Interviewer: How does a nanobody grip a site where prolines, tyrosines and a strand's backbone lie among charged side chains? The target is a SLAP domain-containing protein from Brochothrix, possibly one domain of it.

Target sequence: MDWMDYPDTLSADELLEQLNQANIKDFKGYLLFNAYHFQAKLVSIYHALQASDTIVLDLYNPNTDTGEDLLIAMTIDGDYIIEQNKTTLVVPVSLEAVQVERYPYPAVVFLKAYTAKKITSTILADV

Starting nanobody: EVQLQASGGGLVQPGGSLRLSCAASGITVSLAIMSWYRQAPGKQREVVATIFRDGSTYYQDSVEGRFTISRDMAKNTVYLQMNSLKPEDTAVYFCNANSGPTPEGEYWGQGTQVTVSS

Modelled complex:
């Protein structure tokens, strides 16, 4: 996969830009990457996630150029992969805060590890 | 009972060095993903360095080449060697352990203050 050669220090927005420039829209039809086509979906995700007291997100809104957290991908099941403060969050469609996963590395490192089948997630399928 | 005891913070001049220690009990450091985070005044907590179970490492761009995360299995302790310190490294530093990715598997130590000022 093209992203296996990406630097581990690549920022979330640079990762998404590289995937978009390479016309990479998904991983195995399971992870659907955010190529800024999901702006309406981002608003919906923001509202749903705001209901949780234990998940505080500041999702980037390109219309206002505000927010520091970036949606990287959504699964076909409706789960979310978000980069926050150089960590990777996996948020289940249920939005149950106790099930939210945090990985102490950025999304590019997470994506490489997931591709290499090194992630043991309670949310993501093993594709 | 999992406990993480972070120590080694202090006041240092720019260009100086500090070594942070995180002594763990109730968890084996080689069987967890161990990390150092930092939180500067008015900013969100961010991951600085991570050591994976297999011993490979990740560093944030701003510290790569200056900071080194390591483990001592005999002492069940994780270290952060911080060299060439800059004023922007001023923060409270936190040790973190992940035995699994959910909050039930995540553990935090208390913070240790690092201040870099001339």
């Amino acid at each position: 996969m093209d992203w296996m050669d990406y630097p581990d220090t690549l920022s979330a927005d640079e990762l998404l830009e590289q995937l978009n420039q390479a016309n990479i829209k998904d991983f195995k039809g399971y992870l659907l990457f955010n190529a800024y086509h999901f702006q309406a979906k981002l608003v919906s995700i923001y509202h749903a996630l705001q209901a949780s007291d234990t998940i505080v997100l500041d999702l980037y809104n390109p219309n206002t150029d505000t927010g520091e957290d970036l949606l990287i991908a959504m699964t076909i099941d409706g789960d979310y992969i978000i980069e926050q403060n150089k960590t990777t969050l996996v948020v289940p469609v249920s939005l149950e805060a106790v099930q939210v996963e945090r990985y102490p590395y950025p999304a590019v490192v997470f994506l490489k590890a997931y591709t290499a089948k090194k992630i043991t997630s309670t949310i993501l399928a093993d594709v | 009972e999992v406990q993480l005891q972070a120590s080694g913070g202090g006041l240092v001049q720019p260009g100086g060095s500090l070594r942070l220690s995180c002594a763990a009990s109730g968890i084996t450091v080689s069987l967890a993903i161990m990390s150092w985070y930092r939180q500067a005044p008015g900013k969100q907590r961010e991951v600085v360095a991570t050591i994976f179970r297999d011993g490979s490492t990740y560093y944030q761009d701003s510290v790569e080449g200056r900071f080194t995360i390591s483990r001592d299995m005999a002492k069940n302790t994780v270290y952060l060697q911080m060299n060439s310190l800059k004023p922007e490294d001023t923060a409270v530093y936190f040790c973190n352990a992940n035995s699994g990715p959910t909050p039930e598997g995540e553990y935090w130590g208390q913070g240790t203050q690092v201040t870099v000022s001339s």

Designer: It has to cover nonpolar surfaces while giving partners to the polar groups it buries. All structures and outcomes here are predictions, with no affinity measurements behind them. Numbering is sequential along each chain, rather than by an antibody scheme.

Interviewer: What does P101Y do in the binder's CDR3?

Designer: It ranks far lower. Pro101 lies against target Glu101 and Tyr103, and its backbone hydrogen-bonds to that of target Arg102. With tyrosine, no reliable binding arrangement emerges. Proline's rigid ring may shape the loop for that bond.

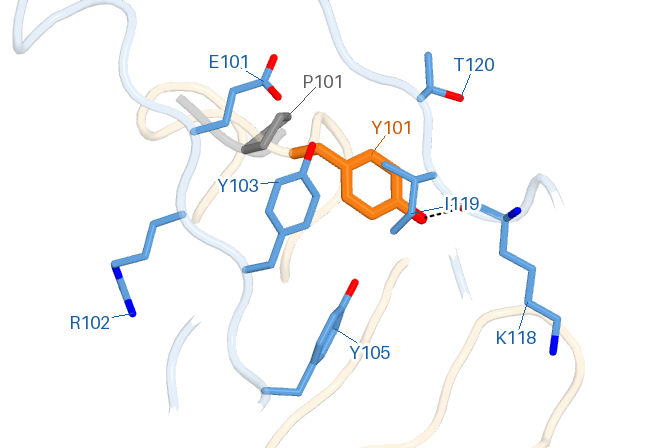
P101Y near target Glu101, Arg102 and Tyr103, with the old side chain gray, the new one orange and target residues blue. The close-ups each come from a single predicted structure, whose polar contacts are dashed; the description keeps to bonds found in a majority of the models.

Interviewer: And T102G, next door?

Designer: It is computed to be strongly unfavorable. Thr102 only grazes target Val98 through Glu101 and Thr122, yet glycine leaves the binder's placement uncertain. Those light contacts explain little; added loop flexibility may be the cost.

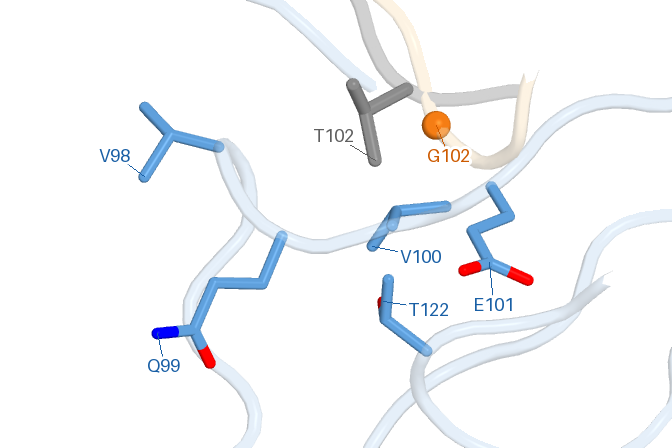
T102G beside target Val98 through Glu101 and Thr122.

Interviewer: What about S35D+Y58I, in CDR1 and CDR2?

Designer: The pair underperforms badly in silico, with no dependable docking. Ser35 sits at the edge of target Pro104, while Tyr58 covers target Tyr105, Pro106 and Val109. Either burying a charge or losing the aromatic ring could be responsible.

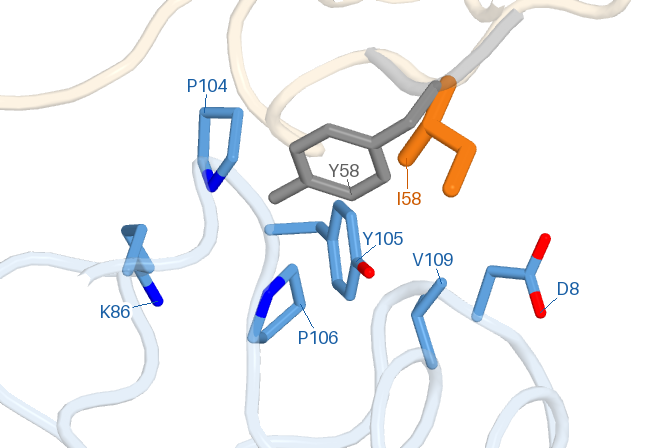
Y58I laid onto the earlier pose, near target Tyr105, Pro106 and Val109.

Interviewer: How does P101L+E106S fare in CDR3?

Designer: It ranks far lower, and the complex is uncertain. It removes both the proline and binder Glu106's salt bridge to target Arg102, so their effects cannot be separated.

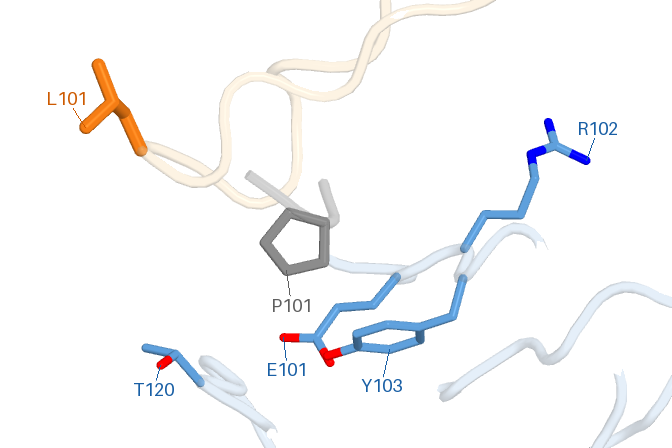
P101L laid onto the earlier pose, near target Glu101, Arg102 and Tyr103.

Interviewer: And Y59W+P101N?

Designer: This step is computed to be highly unfavorable, again without a trustworthy placement. Tyr59, in CDR2, merely brushes target Thr9. Losing the proline is a plausible cause, though the bulkier tryptophan may contribute.

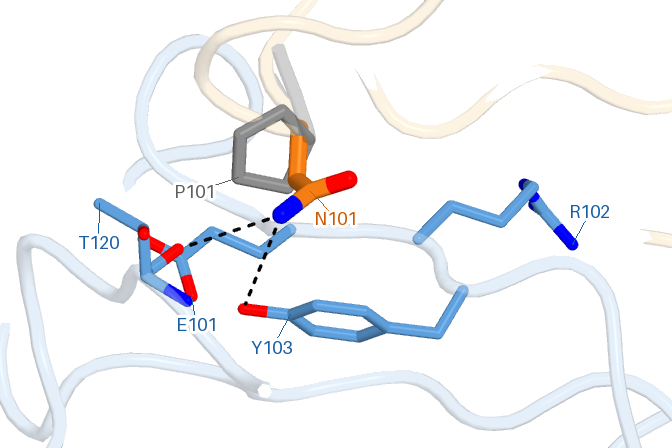
P101N beside target Glu101, Arg102 and Tyr103.

Interviewer: What happens with F52M in CDR2?

Designer: It ranks far higher and replaces the start as the best design so far. Methionine rests against target Tyr105, as phenylalanine does. Elsewhere, binder Asp54 gains a salt bridge to target Lys118, and binder Asn98 a hydrogen bond to the backbone of target Arg102. Binder Gln44 and Tyr58 lose their packing against target Asn85 and Val109, respectively. The flexible methionine may let the binder settle differently while keeping a nonpolar contact.

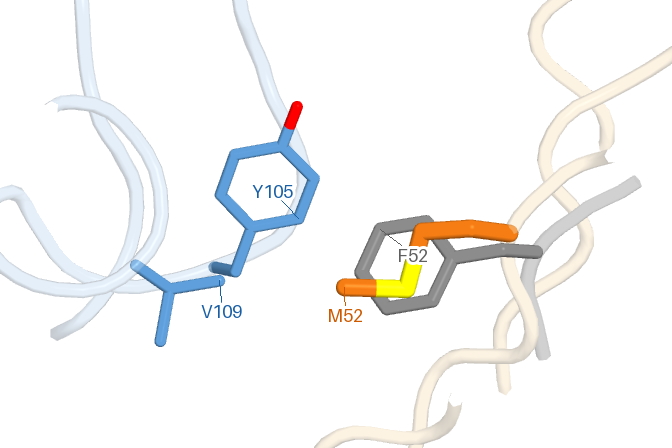
F52M beside target Tyr105 and Val109.

Interviewer: With Met52 carried forward, what does P101K do?

Designer: It underperforms by a wide margin in silico. Lysine only skims target Glu101 and Thr122, losing proline's packing and the backbone bond to target Arg102. Even an acidic neighbor apparently cannot compensate, which again suggests that loop shape matters.

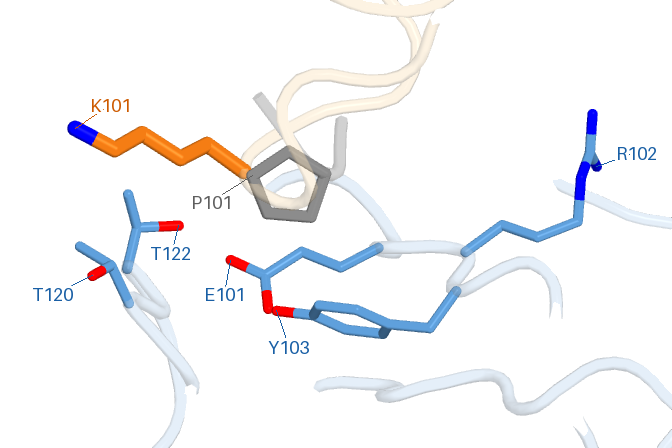
P101K near target Glu101, Arg102, Tyr103 and Thr122.

Interviewer: What about S35M in CDR1?

Designer: It ranks much lower. In the best design so far, Ser35 fits against target Pro104; with methionine, the binder finds no convincing position. There is probably too little room for a long side chain.

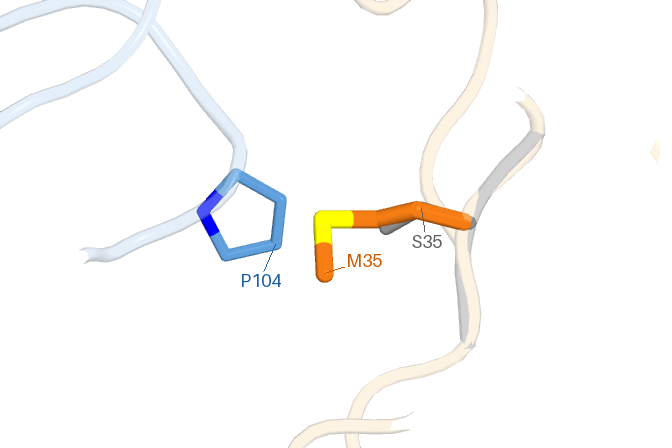
S35M laid onto the earlier pose, beside target Pro104.

Interviewer: And S35A?

Designer: It ranks about level, so serine stays. Alanine keeps the contact with target Pro104, suggesting that small size matters more here than the hydroxyl.

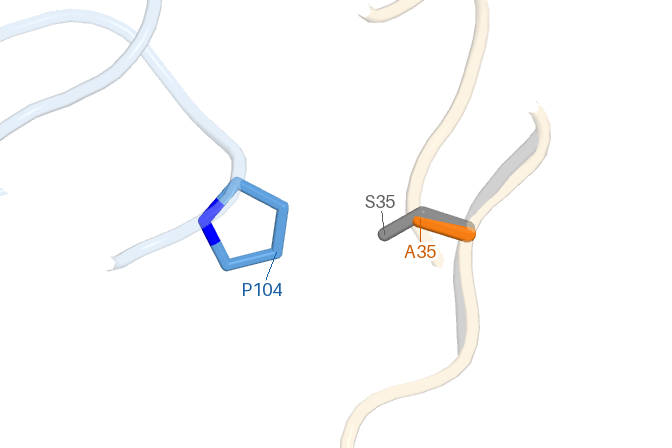
S35A beside target Pro104.

Interviewer: How does T57R+Y58A do in CDR2?

Designer: It is computed to be strongly unfavorable, and the docking becomes unreliable. Thr57 has only a glancing contact with target Asp8, whereas Tyr58 lies against target Tyr105 and Pro106. Alanine removes that ring, a likely cost, but arginine's effect is not isolated.

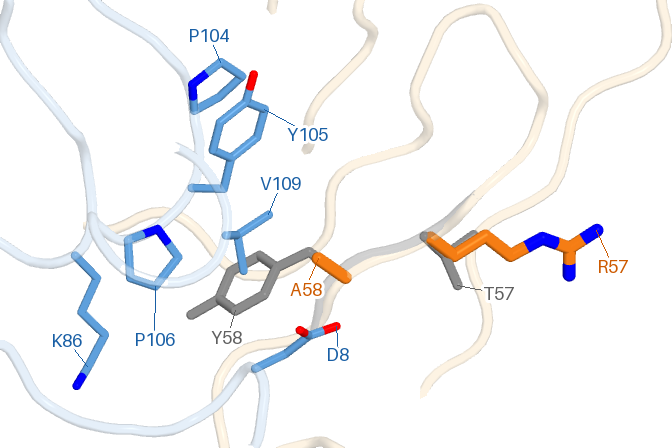
T57R+Y58A laid onto the earlier pose, near target Asp8, Tyr105 and Pro106.

Interviewer: What does D54V do in the same loop?

Designer: It ranks far lower. Valine cannot replace aspartate's salt bridge to target Lys118, and no well-defined complex is predicted. That charge pair appears to help anchor the loop.

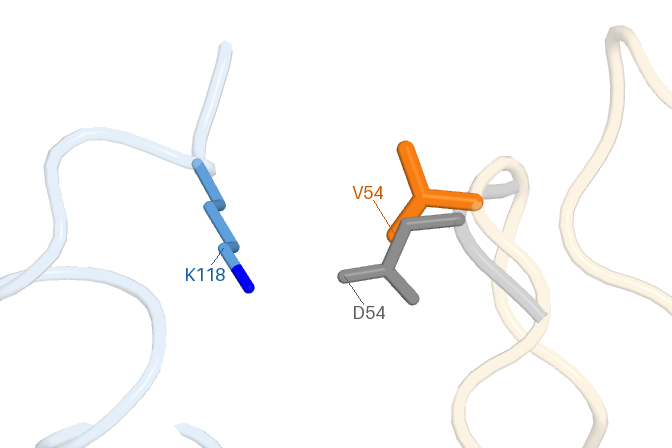
D54V laid onto the earlier pose, beside target Lys118.

Interviewer: And D54E?

Designer: It underperforms in silico, though less severely than valine. Glutamate keeps the charge but hardly engages target Lys118, while binder Gln44 regains its packing with target Asn85. The extra methylene probably misplaces the carboxylate, so aspartate stays.

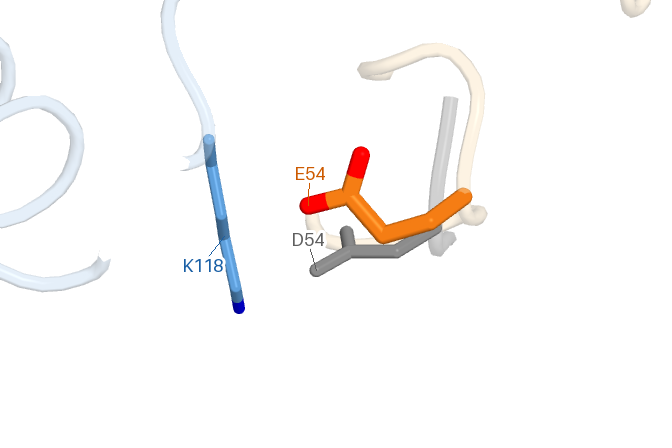
D54E beside target Lys118.

Interviewer: What happens with Y58W?

Designer: It ranks higher and becomes the best design so far. Tryptophan keeps tyrosine's contacts with target Tyr105 and Pro106, reaches target Lys86, and hydrogen-bonds to the backbone of target Asp8. Binder Glu106 loses its salt bridge to target Arg102, but the broader ring seems to outweigh that.

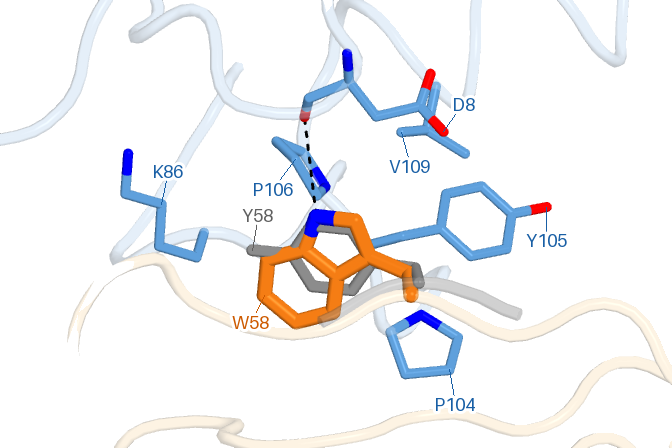
Y58W among target Asp8, Lys86, Tyr105 and Pro106.

Interviewer: And S56Y+N98Q, in CDR2 and CDR3?

Designer: The pair outperforms the best design so far in silico and is kept. Ser56 has no consistent partner, whereas Tyr56 hydrogen-bonds to target Asp8. Gln98 preserves asparagine's bond to the backbone of target Arg102 and adds packing against target Pro104. Longer reach may help both, but neither can be credited alone.

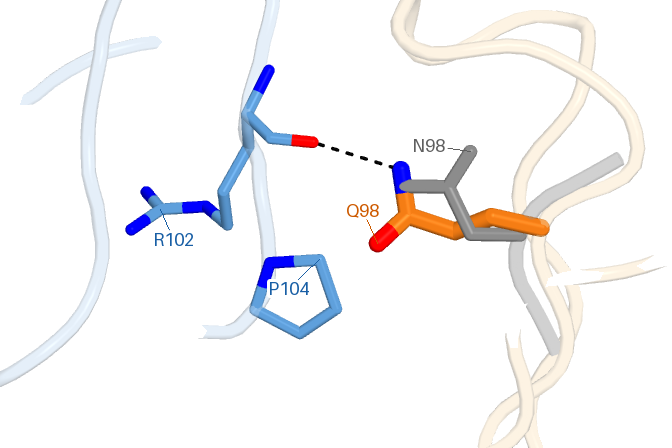
N98Q beside target Arg102 and Pro104.

Interviewer: What about D54Q?

Designer: It is computed to be highly unfavorable. Glutamine loses the salt bridge to target Lys118 and finds no lasting contact, while binder Trp58 loses its packing against target Lys86. Alongside valine and glutamate, this suggests that both charge and length matter.

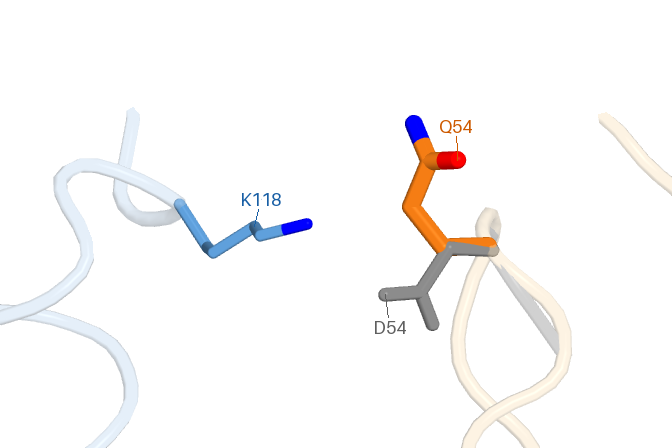
D54Q beside target Lys118.

Interviewer: Which design is best overall?

Designer: The one carrying F52M+S56Y+Y58W+N98Q, which ranks far higher than the start and has a confidently predicted interface. In that model, Trp58 also contacts target Val109, and the hydrogen bond to target Asp8 comes from Tyr56 rather than Trp58.

Its sequence is: EVQLQASGGGLVQPGGSLRLSCAASGITVSLAIMSWYRQAPGKQREVVATIMRDGYTWYQDSVEGRFTISRDMAKNTVYLQMNSLKPEDTAVYFCNAQSGPTPEGEYWGQGTQVTVSS

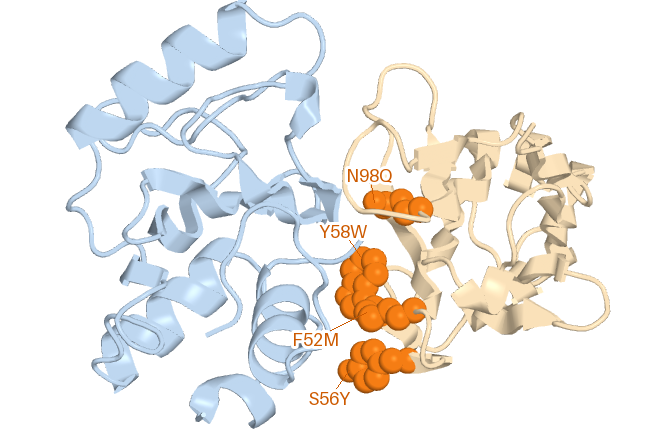
The final complex, with the target pale blue, the binder pale orange and the substituted side chains as orange spheres.

Interviewer: So what does this target want from a binder?

Designer: The predictions favor nonpolar cover over target Pro104, Tyr105 and Pro106, supplied by binder Ile33, Val47, a flexible Met52 and a broad aromatic Trp58. They favor hydrogen bonds to the target's backbone, from binder Thr50 to Pro104 and from binder Gln98 and Pro101 to Arg102. Around these, binder position 54 suits a short acid facing target Lys118, and Tyr56 can reach target Asp8, although its benefit is seen only together with Gln98.

In the binder, they argue against replacing Pro101, putting glycine at 102, lengthening or neutralizing Asp54, and crowding position 35, where serine or alanine fits. Removing the ring at 58 also looks unfavorable, though that evidence comes from paired substitutions.